# Reading an antibody interface with Maeo_1037

A glutamate sits amid leucines, with a pair of lysines nearby, on the surface of UPF0179 protein Maeo_1037 from Methanococcus aeolicus. This patch is the target of an antibody Fv.

Target sequence: MDKRITLIGSKIAKTGNEFIYCGVLEECSECRFKKICHDGLIVGKRYRIVSVRSAKHPCIAYGDGVKVIEVEPSNNFTILIESKKALEGLTLSHSDIQCNNILCKYYNLCHSEGMPEKYKIMELHEKIKCPKGNSLIKATVSTIN

Starting design: VH: QVQLQESGPGLVKPSQTLSLTCTVSGYSFSSGYYWHWIRQHPGKGLEWIGSIRYEGDTYYNPSLKSLVTISADTSKNQFSLKLSSVTAADTAVYYCARDWDGDHAYYMDVWGQGTTVTVSS VL: DIQMTQSPSSVSASVGDRVTITCKASQGIQTWLAWYQQKPGKAPEPLIYYASTLQSGVPSRFSGSGSGTDFTLTISSLQPEDFATYYCQQARSFPPTFGQGTKLEIK

Predicted structure:
């Protein structure tokens, strides 16, 4: 319902990609695209790209230019959580899994950026084989607030 | 061996607060992950009331949430249940229980013997 | 809430009989189901976790099976100490919920 038009760097402008809106950059204060890029987006909120227009536009902040995209709010996403916390419908306070293995194939699920303070478990999926032996389960979670 | 023992008044008047304590022996409260309160109404099945996690987070049955408080006193190896504004419908046997020390939660492996609480004027 | 429905509500059986008790969940719970035994005047005691994993110290005549919504507890040869009430409990979704119980009586 709340689809919006914005611009994002050409390299990340792909349908299905998600990003967190971080606000207006200093370089954008006098940009002719400032309104289109920034109006209607909420700082700290996660968005999913639903369509991408092919035309590139120059941007001072993005060296490869930007593309016009259509986005919608993304309140649901997949993370790994400790199995001892995994009960569907439970609201949990966010805590990072303490692991610095950036080469792990699950790294992005363990270190999901932009997690709010609290989330609700919407669906539990399969347990995964953690290389460090942590007991982890994949879950779809929903942001609260 | 691990033992859990419920204690508190067996008779509570309507509108008052039911207060129970579970004393844990042979095992440290801080070594457990979740600790539970469950009740069993006369002639009926079991109802989960709520739990407290080792770091203090609490989780309550939504049907009771505004009336229930669970707390812990780790120095005494105890955790407690308070149920406010009780009615005759709160008459039950009350159990405390330890969560199973496996890789999933909300299986109860050690139960207290239970304490009967009657709500009557 | 996920409703857990047990069948039958009661069963009469003789020592040595094979008894099967079923438990149905109102939604899929994968294998996240426990079975408890409760003798009169006593607290429930765990029998089975994960639908089929026996708790330490539980006799091998007890077995559990099932996944999704349909689960079974089987006692292969009843002993006098097995006459009790049996409860299933799901641990998939908050809040955890119990079946209404199945009373196993001596015939």
């Amino acid at each position: 319902m709340d689809k919006r038009i914005t611009l994002i760097g050409s390299k990340i402008a792909k349908t299905g990609n998600e990003f967190i809106y971080c606000g207006v950059l200093e370089e954008c204060s006098e940009c002719r695209f400032k309104k289109i890029c920034h109006d209607g987006l909420i700082v700290g909120k996660r968005y999913r790209i639903v369509s991408v227009r092919s035309a590139k536009h120059p941007c001072i902040a993005y060296g490869d230019g930007v593309k016009v995209i259509e986005v919608e709010p993304s309140n649901n996403f997949t993370i790994l959580i400790e199995s001892k916390k995994a009960l569907e419908g439970l609201t949990l306070s966010h805590s990072d899994i303490q692991c610095n293995n950036i080469l792990c194939k699950y790294y992005n699920l363990c270190h999901s950026e932009g997690m709010p303070e609290k989330y609700k478990i919407m669906e539990l999926h399969e347990k995964i084989k953690c290389p460090k032996g942590n007991s982890l389960i994949k879950a779809t979670v929903s942001t609260i607030n | 061996q691990v033992q859990l023992q419920e204690s508190g008044p067996g008779l509570v008047k309507p509108s008052q607060t039911l207060s129970l304590t579970c004393t844990v022996s042979g095992y440290s409260f801080s070594s457990g992950y979740y600790w539970h309160w469950i009740r069993q109404h006369p002639g009926k099945g079991l109802e989960w009331i709520g739990s407290i996690r080792y770091e203090g987070d609490t989780y309550y049955n939504p049907s009771l949430k505004s009336l229930v408080t669970i707390s812990a006193d780790t120095s005494k190896n105890q955790f407690s249940l308070k149920l406010s504004s009780v009615t005759a419908a709160d008459t039950a046997v009350y159990y405390c229980a330890r969560d199973w020390d496996g890789d999933h939660a909300y299986y109860m492996d050690v139960w207290g013997q239970g304490t009967t609480v009657t709500v009557s004027s | 809430d996920i409703q857990m429905t047990q069948s039958p509500s009661s069963v009469s059986a003789s020592v040595g009989d094979r008894v099967t008790i079923t438990c149905k969940a109102s939604q899929g719970i994968q294998t996240w189901l426990a079975w408890y035994q409760q003798k009169p005047g006593k607290a429930p005691e765990p029998l089975i976790y994960y639908a089929s994993t026996l708790q330490s110290g539980v006799p091998s005549r007890f077995s559990g099976s099932g996944s999704g919504t349909d689960f079974t507890l089987t006692i292969s040869s009843l002993q006098p100490e097995d006459f009790a009430t049996y409860y299933c409990q799901q641990a998939r979704s908050f809040p955890p919920t119990f079946g209404q119980g199945t009373k196993l009586e001596i015939k």

Structures and binding effects here are a prediction model's presumably reasonable guesses, not measurements. Binder residues are marked VH or VL, and numbering is sequential along each chain. Each candidate is compared with the parent, the best design so far.

## Candidate 1

What follows from VH Asp101Met in CDR-H3 together with VL Ser93Arg in CDR-L3?

Result: The candidate scores level with the parent, which stays. VL Arg93 trades serine's hydrogen bond to target Glu88 for a salt bridge and packing, while VH residue 101 still only grazes target Lys84. Neighbouring backbone hydrogen bonds to that lysine disappear, perhaps offsetting the gains.

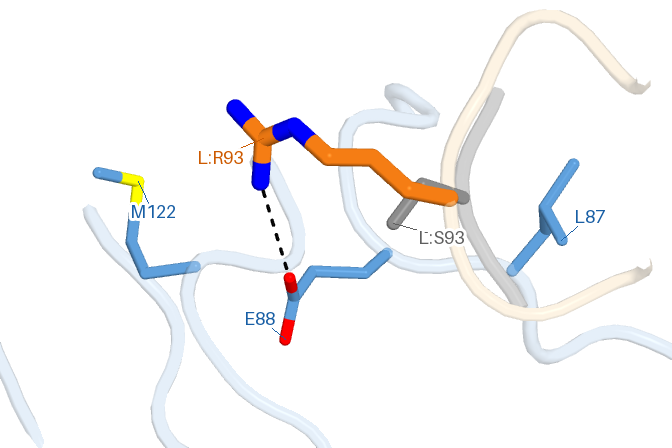
VL Ser93Arg near target Leu87, Glu88 and Met122, with the old side chain gray, the new orange and the target blue. Here and below, any dashes link polar atoms that lie close in one sampled model; the text counts only contacts that most of the models share.

## Candidate 2

How do VH Tyr33Trp in CDR-H1 and VH Tyr59Trp in CDR-H2 fare together?

Result: The pair underperforms in silico. In the parent, VH Tyr33 hydrogen-bonds to target Glu82 and rests against target Lys84, while VH Tyr59 meets target Leu90. Tryptophan adds bulk and lacks the hydroxyl, but no reliable binding geometry emerges, and neither replacement can be blamed alone.

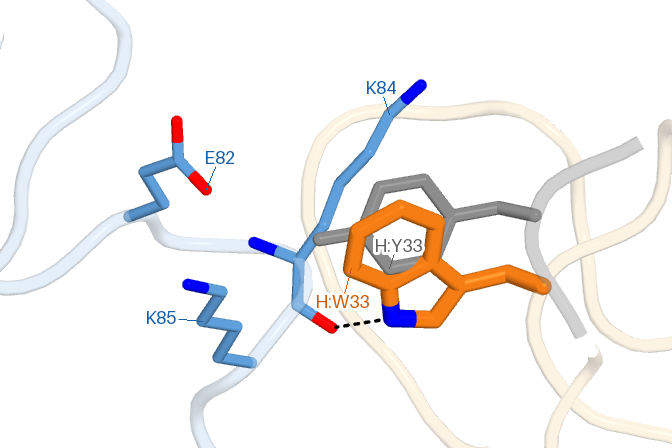
VH Tyr33Trp beside target Glu82, Lys84 and Lys85.

## Candidate 3

What happens when VH Asp101Glu accompanies VL Gln30Arg in CDR-L1?

Result: This candidate scores above the parent, and both replacements carry forward. Each position previously made only glancing contact. Now VL Arg30 hydrogen-bonds to the backbone of target Leu124, and the VH Glu101 backbone bonds to target Lys84. Either could account for the gain.

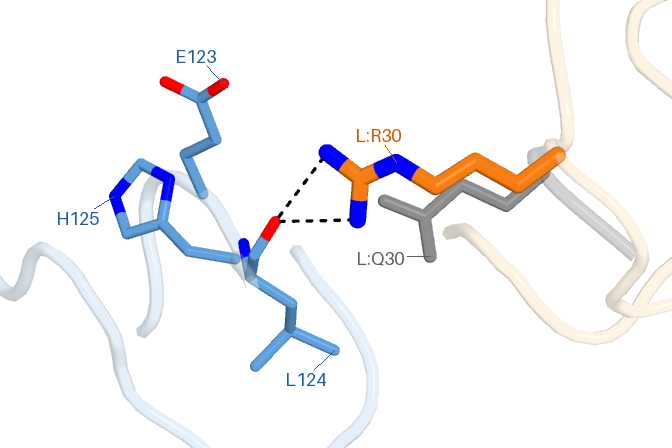
VL Gln30Arg beside target Glu123, Leu124 and His125.

## Candidate 4

What does VL Ala91Val do in CDR-L3?

Result: It scores below the parent. The alanine lightly brushes target Leu87. Branched valine may crowd the loop, though the modelled complex is too uncertain to confirm this.

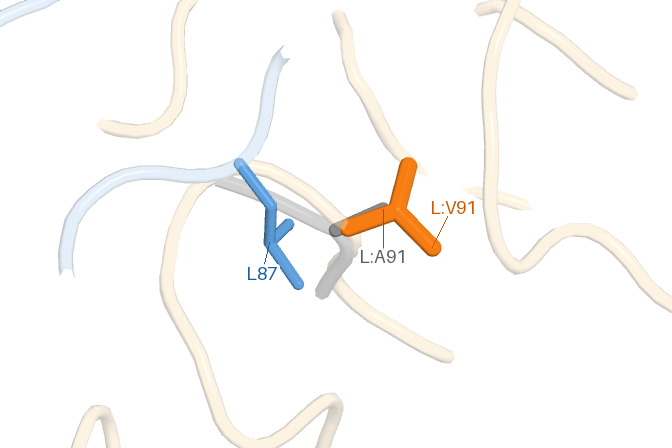
VL Ala91Val near target Leu87.

## Candidate 5

How does VL Arg30Leu compare with the parent?

Result: Leucine underperforms in silico. The hydrogen bond to the target Leu124 backbone vanishes, and no lasting contact takes its place at this position. An exposed backbone probably suits arginine's long reach and hydrogen-bond donors, which leucine's side chain lacks.

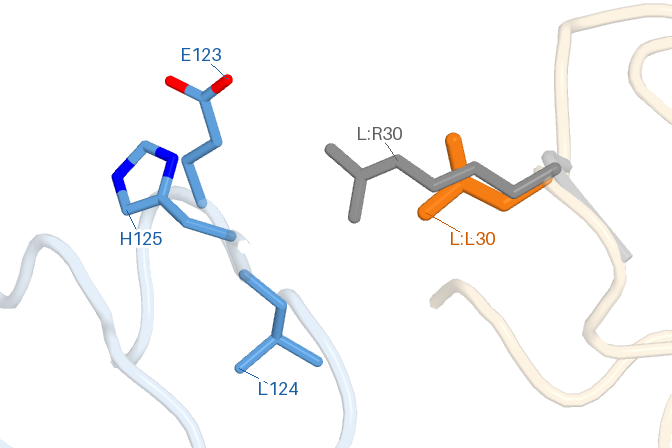
VL Arg30Leu beside target Glu123, Leu124 and His125.

## Candidate 6

What is the effect of VH Ala105Ser in CDR-H3?

Result: The candidate scores below the parent. Alanine skims the target from Ser83 to Ala86, whereas the serine variant cannot be placed with confidence. A hydroxyl here may shed water without finding a partner.

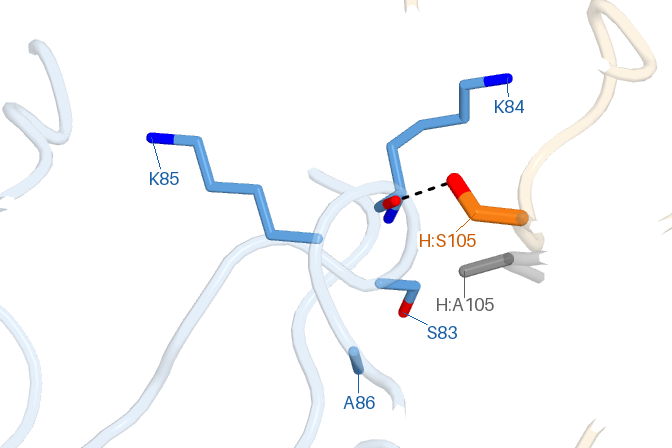
VH Ala105Ser beside target Ser83, Lys84, Lys85 and Ala86.

## Candidate 7

What is the effect of VH Ala105Pro at the same position?

Result: Proline outperforms alanine in silico and joins the parent. Light contact becomes packing against target Lys84, Ala86 and Leu87. The compact, nonpolar ring plausibly fills spare room while stiffening CDR-H3.

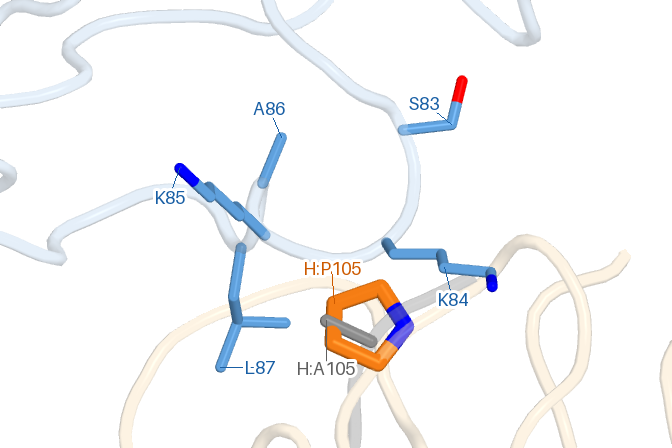
VH Ala105Pro beside the target stretch from Ser83 to Leu87.

## Candidate 8

Where does VL Trp32Leu in CDR-L1 rank?

Result: It roughly ties with the parent, so tryptophan stays. Leucine gives up the ring's packing against target Leu124 and Ile137. A salt bridge appears between VH Glu55 and target Lys85, but the contacts do not clearly explain the tie.

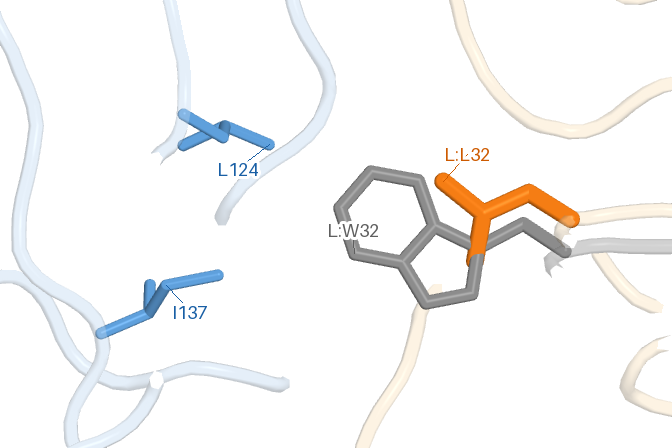
VL Trp32Leu near target Leu124 and Ile137.

## Candidate 9

How does VH Arg53Trp in CDR-H2 fare?

Result: It scores on a par with the parent and is not kept. Arginine only grazes target Leu92 and Ser93, while tryptophan lies against target Lys84 and Lys85. However, VH Tyr33, Tyr34 and Tyr59 all give up contacts, suggesting that the large ring disturbs its neighbours.

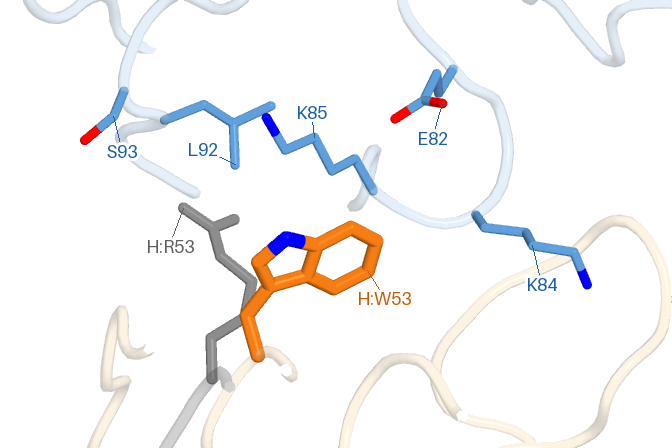
VH Arg53Trp among target Glu82, Lys84, Lys85, Leu92 and Ser93.

## Candidate 10

What comes of VH Arg53Phe?

Result: Phenylalanine scores above the parent and is retained. It rests against target Lys85, the surrounding tyrosines keep their contacts, and VH Tyr33 gains packing with target Glu82. The smaller ring seems to suit lysine's hydrocarbon stem without tryptophan's crowding.

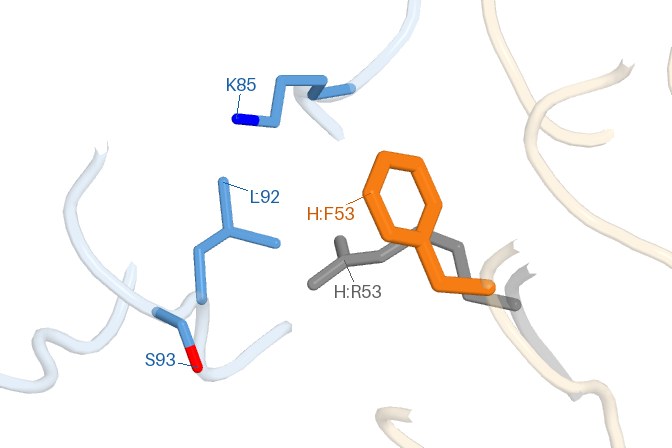
VH Arg53Phe near target Lys85, Leu92 and Ser93.

## Candidate 11

What happens with VH Pro105Met plus VL Ser93Asn?

Result: The pair scores far below the parent. Proline had nestled against target Lys84 through Leu87, and serine had hydrogen-bonded to target Glu88. The new complex has no dependable arrangement. Methionine may be too long and flexible, but its effect cannot be separated from asparagine's.

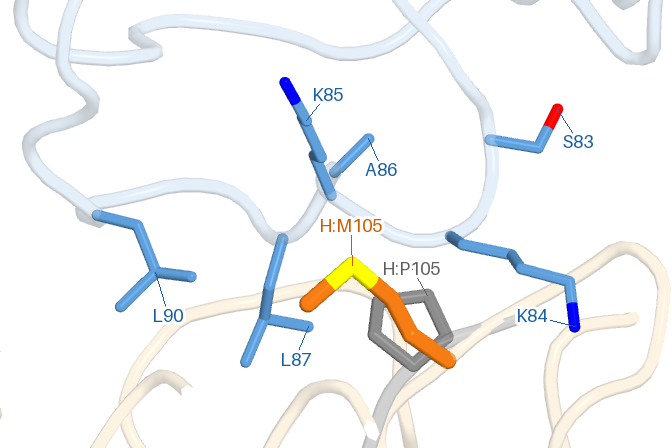
VH Pro105Met beside target Ser83 through Leu87, and Leu90.

## Candidate 12

How does the design respond to VH Asp103Val in CDR-H3?

Result: It underperforms in silico by a wide margin. The salt bridge to target Lys127 is gone, and valine merely brushes target Lys84. VL Tyr50 also loses its hydrogen bond to target Lys127, while VH Pro105 and VL Arg30 shed contacts. The charge pair probably anchors this region.

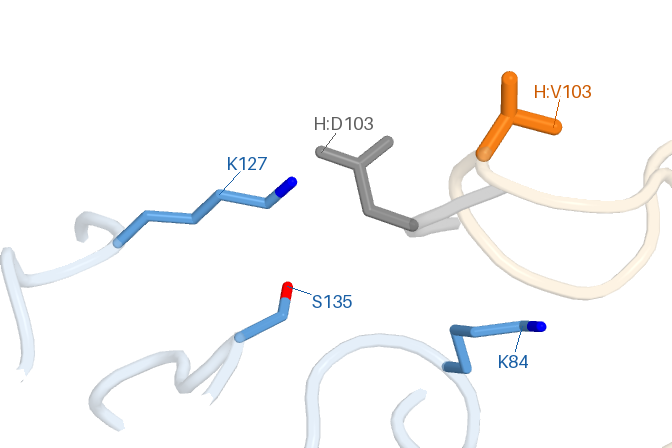
VH Asp103Val near target Lys84, Lys127 and Ser135.

## Candidate 13

Where does VL Ser93Val rank?

Result: It scores about even with the parent, and serine remains. Packing against target Glu88 takes the place of a hydrogen bond to it, suggesting that this bond is dispensable.

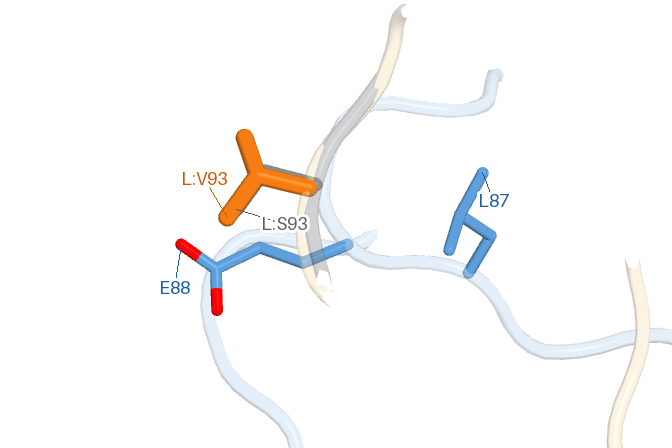
VL Ser93Val beside target Leu87 and Glu88.

## Candidate 14

What does VH Gly102Asp do in CDR-H3?

Result: The candidate matches the parent in silico and is not adopted. Both residues scarcely reach target Lys84. Elsewhere, VH Asp57 gains a salt bridge to target Lys118 while VL Tyr50 and VL Ser93 lose hydrogen bonds, changes that may cancel.

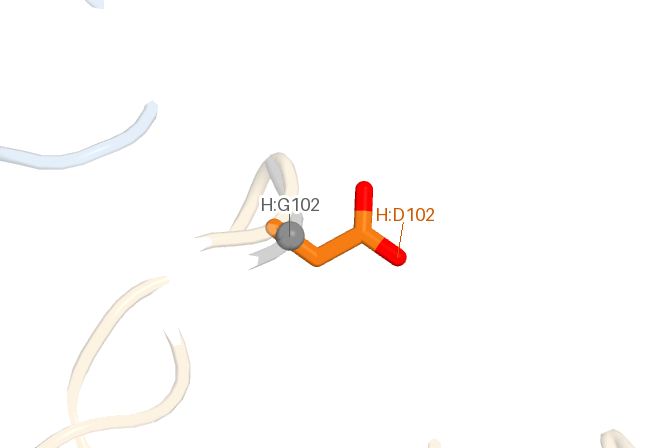
VH Gly102Asp, with no target residue close enough to be drawn.

## The overall best

Candidate 10 leads the series, carrying VH Arg53Phe, Asp101Glu and Ala105Pro with VL Gln30Arg. It scores far above the start, and its interface is predicted with moderate confidence.

Final design: VH: QVQLQESGPGLVKPSQTLSLTCTVSGYSFSSGYYWHWIRQHPGKGLEWIGSIFYEGDTYYNPSLKSLVTISADTSKNQFSLKLSSVTAADTAVYYCARDWEGDHPYYMDVWGQGTTVTVSS VL: DIQMTQSPSSVSASVGDRVTITCKASQGIRTWLAWYQQKPGKAPEPLIYYASTLQSGVPSRFSGSGSGTDFTLTISSLQPEDFATYYCQQARSFPPTFGQGTKLEIK

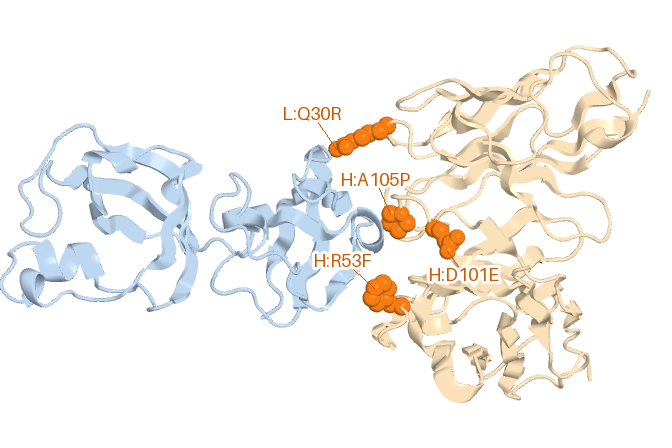
The final complex, with the target pale blue, the binder pale orange and side chains that differ from the start as orange spheres.

## What this target wants

The predictions favor close packing along target Lys84 to Leu90: compact proline at VH 105, phenylalanine at VH 53, and an aromatic surround of VH Tyr33, Tyr34, Tyr59 and Tyr106 with VL Phe94.

Around that core, they favor aspartate at VH 103 for target Lys127 and arginine at VL 30 for the backbone of target Leu124 and His125. VL Arg92 pairs with target Glu88, though no candidate tests it. VL 32, VL 93 and VH 102 appear to tolerate some change.

For predicted affinity, avoid swapping VH Asp103 or VL Arg30 for nonpolar residues, or placing serine at VH 105 or valine at VL 91. Tryptophans at VH 33 and 59 are disfavored as a pair, as is VH Met105 with VL Asn93.